# Stepwise changes to a nanobody against tRNA-specific adenosine deaminase

The target was tRNA-specific adenosine deaminase from Sphingomonadaceae.

Target sequence: MATPFPLPAPMRRALELARAAQAANEVPIGAVVTRDGVIIGEGENRNRRDCDPTAHAEMVAMRAAAVRLHDFRLTGCDLWVTLEPCPMCAGAISHARIARLYYGAADPKGGAIEQGPRLFMQPQCLHRPEVYAGLAEAEASALLRDFFAARR

Starting nanobody, numbered sequentially along the chain: QVQLQESGGGLVQAGGSLRLSCAASGTIRIFDIGGWYRQAPGKERELVAGILSFGIPYYADSVKGRFTISRDNAKNTVYLQMNSLKPEDTAVYYCAVSYLRRIGGGSSYSYWGQGTQVTVSS

Structure prediction before any mutation:
């Protein structure tokens, strides 16, 4: 069996943020925004802590990056996230004009990229990132399984 | 079937340089991520360097400033320039490339070379 290729640093950082969310009793999802390989925004799931149904890792990371750039647009930026974005986050990714989306695990239940509404394939989606999936998929999936198993 | 051919290894004195090459064949698709691992006797295989589709590199701390990774997409090839070599760099170096899943399904795949020996004498 082939040895897994090492993770690019942004995805490694996203997994660290997912573990931090787990430690804070949040669903273990992490995300980072990069421009030219430099991390300019980080986020982890914060729905419970912030009492905010929209505080998904992607949203937190993109908002931090937008503040840092003093711009609502993240043109030319990459988004790295451990789980397939939901419909809300996919829409936000399009509005932010993210150039490339990298994600880990597919989400058959709530994902909106390769399944469900497949938002980037809809005519209403005016900006579509390049999409790369399956990066560290096994590790990202295991975090989610372990989190939910521990809370049964 | 994608196959990887590494070349450029060998014996070199400490302080010397080597350039490793890894060419992917059996496909016209350009790899999304390319890189190098190394394995010294009795140790686990460890990351040396990787490079993303847009040429953004990343390195293990032990090689930063001495090694440079690059890619030539026209030749479907990844390179590792190794300068200021130390005896601690002695290992078998393995090239790896990854093809990530795109919208529409499939799986992500990684392929490994057979390895090339680098030996740095003191």
């Amino acid at each position: 069996m082939a040895t897994p290729f090492p993770l690019p640093a942004p995805m490694r950082r996203a997994l660290e943020l997912a573990r931090a969310a787990q430690a804070a009793n949040e669903v273990p999802i992490g995300a980072v925004v990069t421009r030219d390989g430099v991390i300019i925004g980080e986020g982890e799931n914060r729905n419970r802590r912030d009492c905010d149904p929209t505080a998904h890792a992607e949203m937190v990371a993109m908002r931090a990056a937008a503040v840092r750039l003093h711009d609502f647009r993240l043109t030319g930026c990459d988004l790295w996230v451990t789980l397939e974005p939901c419909p809300m986050c996919a829409g936000a990714i399009s509005h932010a004009r993210i150039a490339r989306l990298y994600y880990g695990a597919a989400d058959p239940k709530g994902g909106a990229i390769e399944q469900g509404p497949r938002l980037f394939m809809q005519p209403q989606c005016l900006h579509r990132p390049e999409v790369y999936a399956g990066l560290a998929e096994a590790e990202a999936s295991a975090l989610l399984r372990d989190f939910f198993a521990a809370r049964r | 079937q994608v196959q990887l051919q590494e070349s450029g290894g060998g014996l070199v004195q400490a302080g010397g340089s080597l350039r490793l090459s890894c060419a992917a064949s059996g496909t016209i698709r350009i790899f999304d991520i390319g890189g190098w691992y190394r394995q010294a006797p009795g140790k686990e295989r460890e990351l040396v360097a990787g490079i993303l589709s847009f040429g953004i590199p990343y390195y293990a701390d032990s090689v930063k400033g001495r090694f440079t990774i690059s890619r030539d997409n026209a030749k479907n090839t990844v390179y590792l320039q190794m300068n200021s070599l130390k005896p601690e760099d002695t290992a078998v170096y393995y090239c790896a490339v990854s093809y990530l899943r795109r919208i529409g399904g499939g799986s992500s795949y990684s392929y490994w070379g057979q390895g090339t020996q680098v030996t740095v004498s003191s």

All structures and effects on binding described here were predicted by computer, and none was measured in a laboratory.

## Phenylalanine 54 to asparagine, isoleucine 103 to arginine

In the starting binder, Phe54 in the CDR2 loop rested against target Arg100, and Ile103 in CDR3 touched target Ile113 and Val131. With both changed, predicted binding rose, and this variant became the working design.

Asn54 still met target Arg100, while Arg103 found no steady partner. Binder Ser53 gained a hydrogen bond to target Tyr132 and binder Ile33 reached target Leu135, though binder Leu52 left target Pro8. A small polar side chain may have suited the charged surroundings of position 54, but neither change was tested alone.

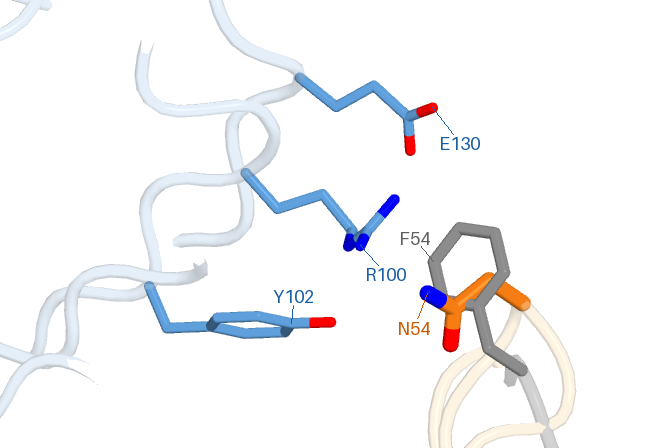
Phenylalanine 54 to asparagine, with the old side chain gray, the new one orange, and target Arg100, Tyr102 and Glu130 blue. In every panel, a dashed line is a polar contact in that particular model; the discussion ignores those that don't recur across predictions.

## Arginine 101 to leucine, arginine 102 to histidine

In CDR3, Arg101 formed salt bridges with target Glu114 and Glu137 and lay against target Ala133, their backbones joined by a hydrogen bond. Its neighbor Arg102 touched target Tyr132. The variant was expected to bind far more weakly than the working design and was set aside.

The model could not place it reliably. Leucine cannot form salt bridges, which offered a likely explanation, although the histidine may also have contributed.

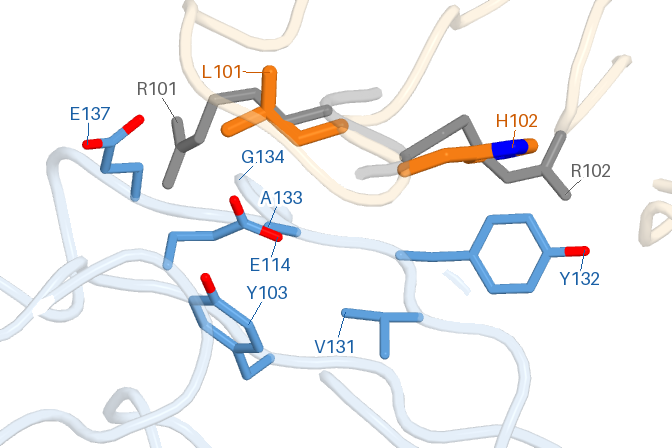
Arginine 101 to leucine and arginine 102 to histidine, with target Glu114, Tyr132, Ala133 and Glu137.

## Tyrosine 58 to phenylalanine

Tyr58 in CDR2 leaned on target Pro8. The takeaway for removing its hydroxyl was that modelled binding held steady, and the working design kept tyrosine.

Phe58 made the same contact, suggesting that the ring was enough to cover the proline.

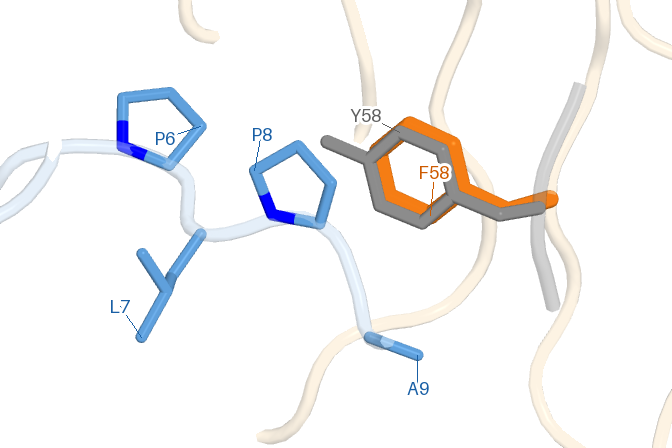
Tyrosine 58 to phenylalanine, with target Pro6, Leu7 and Pro8.

## Arginine 102 to methionine

Binder Arg102, which touched target Tyr132, was next changed alone. When methionine was tried, predicted binding dropped sharply, so arginine stayed.

No dependable pose emerged, and the old contact with the tyrosine did not explain so large a loss.

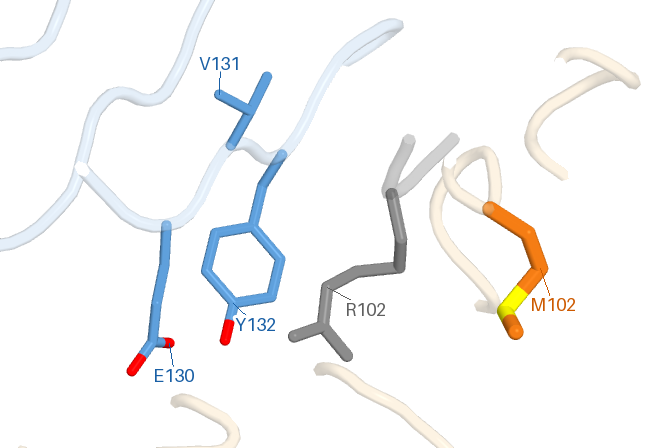
Arginine 102 to methionine, overlaid on the working design's pose, with target Glu130, Val131 and Tyr132.

## Glycine 35 to leucine, arginine 102 to methionine

The same replacement beside target Tyr132 was paired with a change at Gly35, a CDR1 residue with no lasting target contact. This variant was predicted to bind more weakly than the working design and was not kept.

Leu35 reached target Pro6 and Pro8, and Met102 touched target Tyr132. The leucine apparently softened the methionine's penalty, but the contacts did not reveal why a deficit remained.

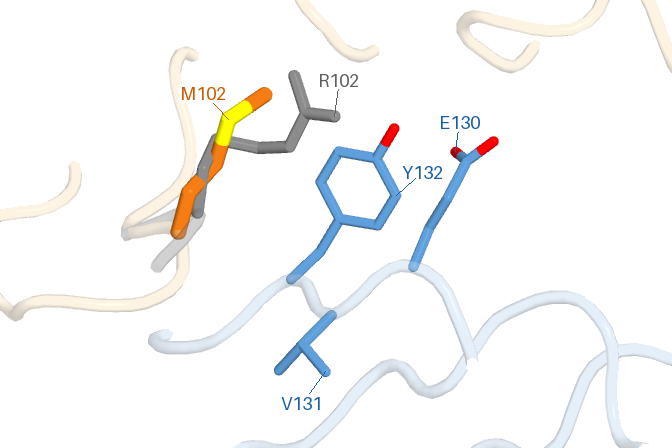
Arginine 102 to methionine, with target Glu130, Val131 and Tyr132.

## Isoleucine 30 to serine, aspartate 32 to tyrosine

In CDR1, Ile30 had no steady partner, while Asp32 lay against target Tyr132. For this pair, the computed verdict was improved binding, and both changes entered the working design.

Ser30 remained free, but Tyr32 spread across target Tyr102, Tyr132 and Leu135, and the pose shifted. Binder Ile33 moved from target Pro8 and Leu135 to Phe5. Binder Tyr37 left target Pro6 for Pro4, hydrogen bonding to its backbone. An aromatic ring plausibly suited the largely nonpolar patch better than aspartate, whose charge is costly to bury, though a contribution from serine could not be excluded.

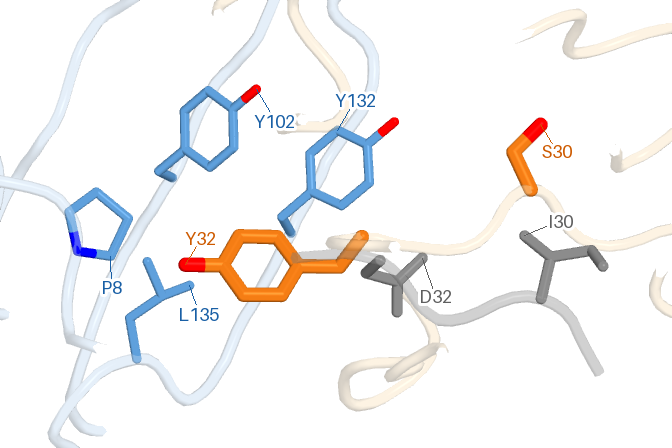
Aspartate 32 to tyrosine and isoleucine 30 to serine, with target Pro8, Tyr102, Tyr132 and Leu135.

## Glycine 34 to phenylalanine, glycine 35 to proline

Both CDR1 glycines only grazed target Phe5. Phenylalanine and proline were tried together; binding fell, according to the model, and the glycines stayed.

Neither new residue held a target contact. The pose shifted, binder Tyr37 slid from target Pro4 to Ala2 and Thr3, and binder Ala96 lost target Phe5. The added bulk, or proline's constrained backbone, may have disturbed the seat for the target's N-terminal segment.

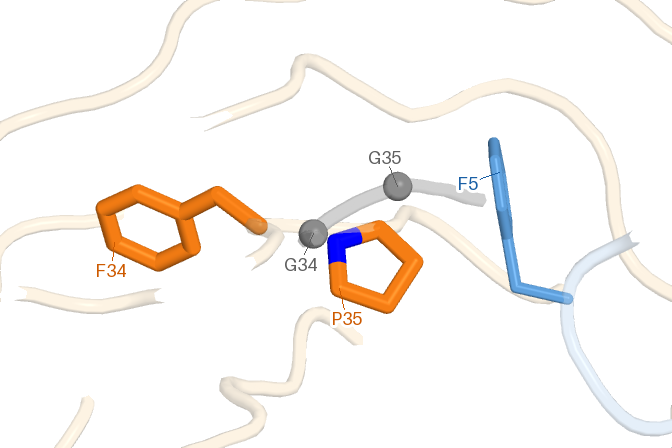
Glycine 34 to phenylalanine and glycine 35 to proline, with target Phe5.

## Glycine 35 to isoleucine, asparagine 54 to aspartate

Binder Gly35 brushed target Phe5. Binder Asn54 touched target Arg100 and hydrogen bonded to target Asp78 and, through its own backbone, to target Tyr102. Far weaker binding was expected of the variant, and the working design stood.

Its placement was too uncertain to show contacts. Aspartate would have put a negative charge beside target Asp78, and isoleucine might have crowded target Phe5; either could have been responsible.

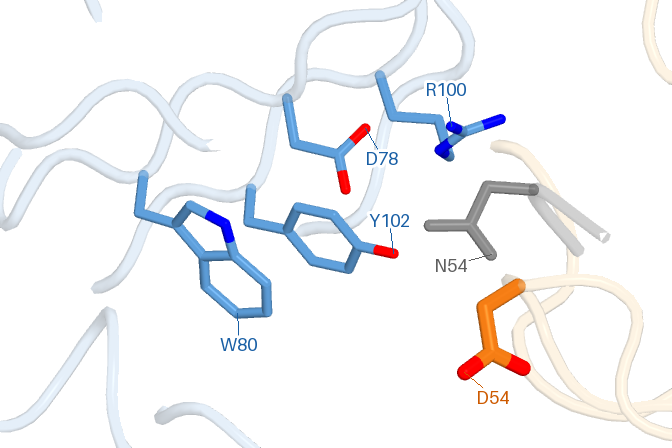
Asparagine 54 to aspartate, with target Asp78, Trp80, Arg100 and Tyr102.

## Isoleucine 56 to leucine, arginine 101 to glutamine

Ile56 in CDR2 touched target Asp36 and Gly37, while binder Arg101 held target Glu114, Glu137 and Ala133. The upshot was that predicted binding deteriorated, and neither change was retained.

Leu56 kept only target Gly37. Gln101 had no stable contact, although the backbone of binder Gly106 picked up a hydrogen bond to target Glu137. That bond was probably a poor substitute for a positive charge between the glutamates.

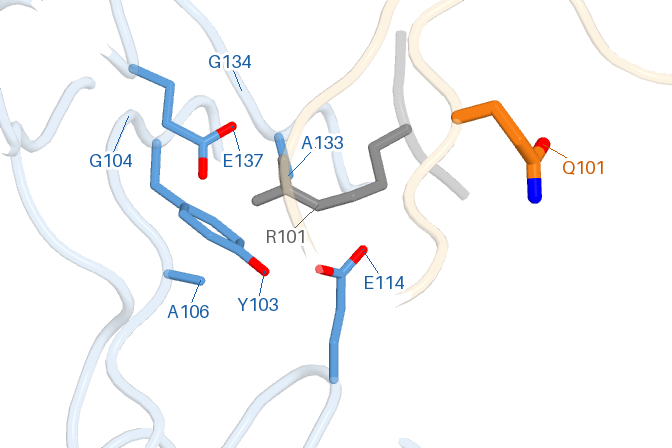
Arginine 101 to glutamine, with target Glu114, Ala133 and Glu137.

## Arginine 102 to glycine

By this stage, binder Arg102 no longer had a steady contact with the target. Glycine was tried, modelled binding rose, and the change joined the working design.

Gly102 only skimmed target Val131, so direct contact hardly explained the gain. Glycine allows backbone shapes that arginine and methionine disfavor, and it may have let CDR3 settle more comfortably.

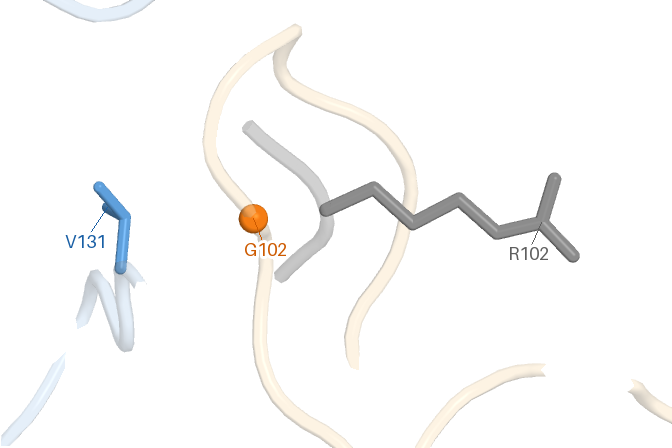
Arginine 102 to glycine, with target Val131.

## Tyrosine 32 to glycine, isoleucine 33 to leucine

Binder Tyr32 now covered target Pro8, Tyr102, Tyr132 and Leu135, and binder Ile33 met target Phe5. The variant was predicted to bind much more weakly than the working design and was discarded.

The model found no convincing arrangement for the complex. Removing the ring probably left the nonpolar patch uncovered, though the effect of the leucine could not be separated.

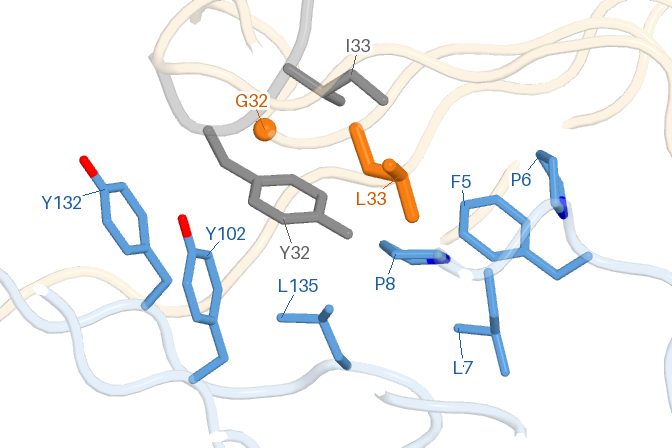
Tyrosine 32 to glycine and isoleucine 33 to leucine, with target Phe5, Pro8, Tyr102, Tyr132 and Leu135.

## Tyrosine 32 to phenylalanine, glycine 104 to lysine

Binder Tyr32 occupied that same patch, while Gly104 in CDR3 lightly touched target Arg118 and Met121. The takeaway here was that computed binding held about level, so the working design was unchanged.

Phe32 kept all of the tyrosine's packing partners, suggesting that the hydroxyl was dispensable. Lys104 lay against target Met121 without evident benefit.

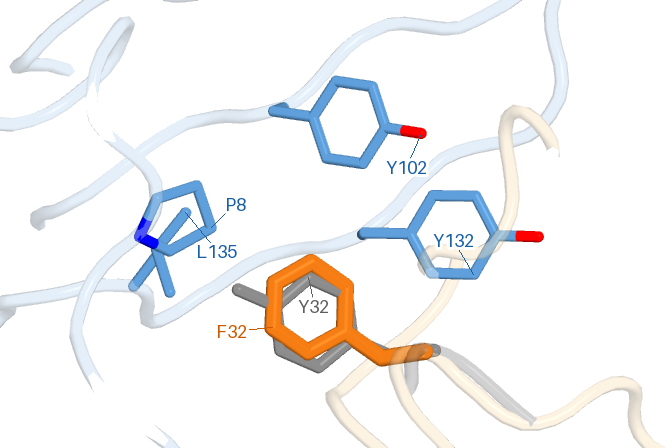
Tyrosine 32 to phenylalanine, with target Pro8, Tyr102, Tyr132 and Leu135.

## Serine 53 to arginine, arginine 101 to proline

Ser53 in CDR2 hydrogen bonded to target Tyr102 and touched target Tyr132; binder Arg101 engaged target Glu114, Glu137 and Ala133. With both replaced, predicted binding fell steeply, and the variant was dropped.

No pose could be trusted. Proline lacks both a positive charge and a backbone amide hydrogen, so it probably could not reproduce the arginine's bonds. A long side chain at position 53 may also have crowded the target's tyrosines.

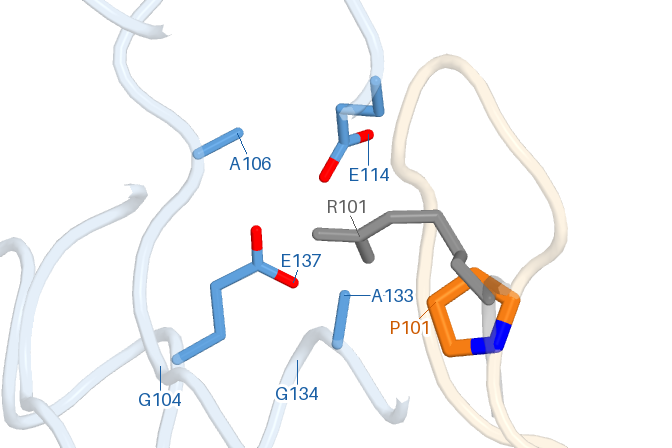
Arginine 101 to proline, overlaid on the working design's pose, with target Glu114, Ala133 and Glu137.

## Arginine 101 to lysine, glycine 102 to methionine

Binder Arg101 bridged the target's Glu114 and Glu137 and bonded to its Ala133, while binder Gly102 grazed target Val131. This variant was expected to bind far more weakly and was not carried forward.

Lys101 kept only the salt bridge to target Glu137, and Met102 brushed target Glu114. Binder Arg103, which in the working design touched target Phe120 and Val131 and hydrogen bonded to the backbone of target Pro129, gave these up for target Glu114. Lysine's compact charged tip may have spanned the site less well than arginine's broad one, but losing the glycine could also have rearranged the loop.

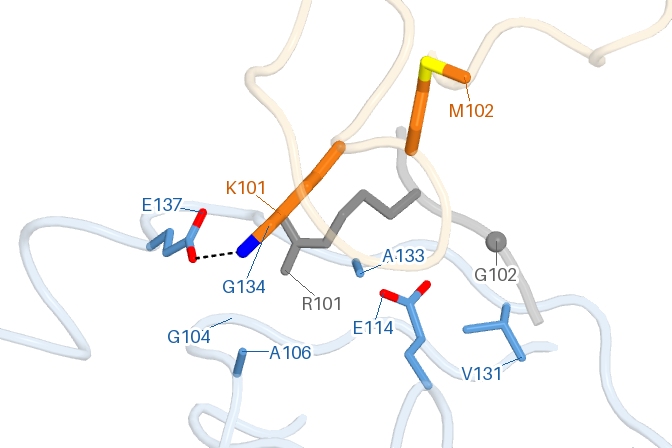
Arginine 101 to lysine and glycine 102 to methionine, with target Glu114, Val131, Ala133 and Glu137.

## Serine 30 to glutamate, serine 108 to isoleucine

Ser30 in CDR1 made only glancing contact with target Tyr132, as did Ser108 in CDR3 with target Ala133. On balance, modelled binding held steady, and both serines stayed.

Glu30 sat near the like charge of target Glu130, while Ile108 rested on target Gly134. Repulsion and packing may have cancelled, or both positions may have mattered little.

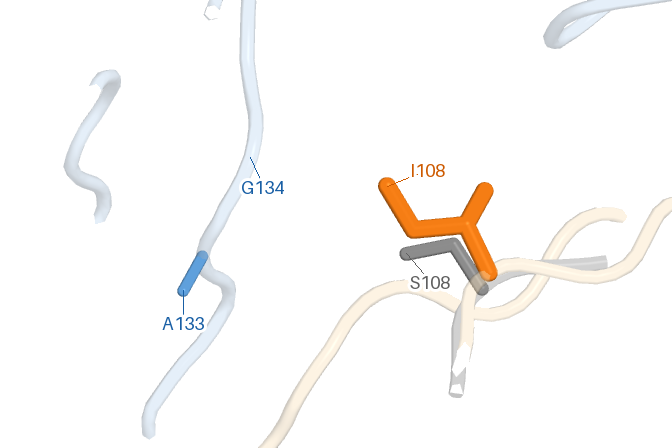
Serine 108 to isoleucine, with target Ala133 and Gly134.

## Tyrosine 58 to isoleucine, arginine 101 to phenylalanine

Binder Tyr58 now lay against target Phe5 and Pro6, and binder Arg101 still held target Glu114, Glu137 and Ala133. Trying both changes sent predicted binding sharply down, so neither was adopted.

Ile58 reached only target Pro6, Phe101 found no steady partner, and binder Arg103 again lost target Phe120, Pro129 and Val131. Binder Ser110 gained a contact with target Pro4. An uncharged ring at the acidic site was a likely cause, perhaps compounded by thinner packing at position 58.

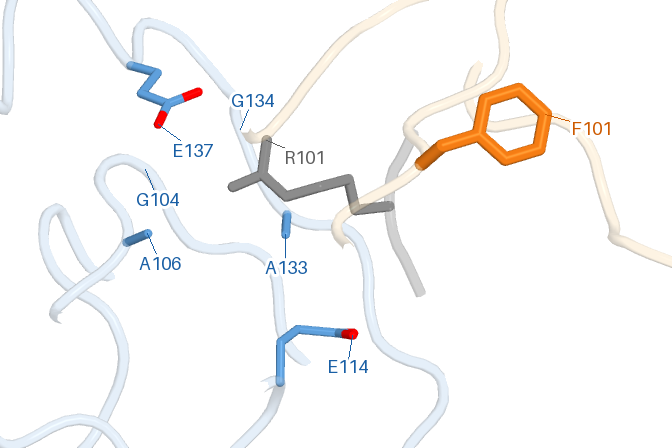
Arginine 101 to phenylalanine, with target Glu114, Ala133 and Glu137.

## Alanine 96 to tryptophan

Ala96, at the base of CDR3, touched target Phe5. The tryptophan variant was predicted to bind far more weakly than the working design, which kept alanine.

The model could not settle on a binding position. Alanine's methyl group probably left room for the target's phenyl ring, room that tryptophan would have filled.

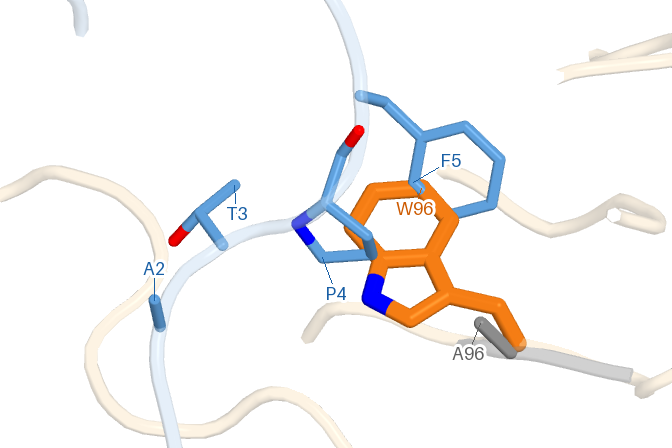
Alanine 96 to tryptophan, overlaid on the working design's pose, with target Thr3, Pro4 and Phe5.

## Tyrosine 32 to leucine

Binder Tyr32, lying across target Pro8, Tyr102, Tyr132 and Leu135, was changed alone. The takeaway for leucine was a large deterioration in computed binding, and tyrosine stayed.

Leu32 missed target Pro8 but kept the other partners. Farther away, binder Arg101 lost its packing and backbone bond with target Ala133, and binder Arg103 lost target Phe120. New packing of binder Arg101 on target Glu137 and binder Ser110 on target Pro4 did not compensate. Nonpolar character alone seemed insufficient: a flat ring may have both covered the patch and kept CDR3 aligned.

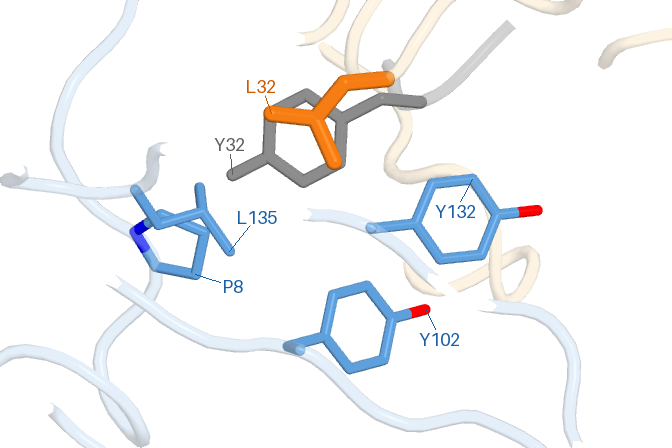
Tyrosine 32 to leucine, with target Pro8, Tyr102, Tyr132 and Leu135.

## The resulting design

The best design was the variant that introduced arginine 102 to glycine. It also carried isoleucine 30 to serine, aspartate 32 to tyrosine, phenylalanine 54 to asparagine and isoleucine 103 to arginine. It was predicted to bind far better than the starting nanobody, with a confidently modelled interface.

Final sequence: QVQLQESGGGLVQAGGSLRLSCAASGTIRSFYIGGWYRQAPGKERELVAGILSNGIPYYADSVKGRFTISRDNAKNTVYLQMNSLKPEDTAVYYCAVSYLRGRGGGSSYSYWGQGTQVTVSS

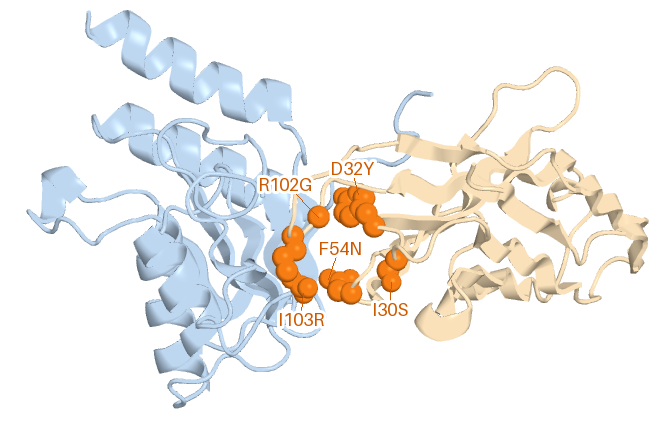
The final complex, with the target pale blue, the binder pale orange and side chains that differ from the start as orange spheres.

## What this target wants from a binder

The predictions favored an aromatic ring at binder position 32, over target Pro8, Tyr102, Tyr132 and Leu135; tyrosine and phenylalanine both served, whereas leucine did not. They also favored arginine at binder position 101, between target Glu114 and Glu137. Every variant that replaced it fared worse, even with lysine, although each carried a second change.

In the best model, glycine at binder position 102 lay between that arginine and binder Arg103, which reached target Phe120, Pro129 and Val131. The binder's small, neutral Ser53 and Asn54 supplied hydrogen bonds to target Tyr102 and Asp78. The target's N-terminal Pro4, Phe5 and Pro6 were cradled by the binder's largely nonpolar Ile33, Tyr37, Leu47, Tyr58, Ala96 and Trp112.

The predictions disfavored tryptophan at binder position 96 and methionine at 102. On the less certain evidence of paired changes, they also argued against replacing the glycines at 34 and 35, adding bulk at 53 or placing a negative charge at 54.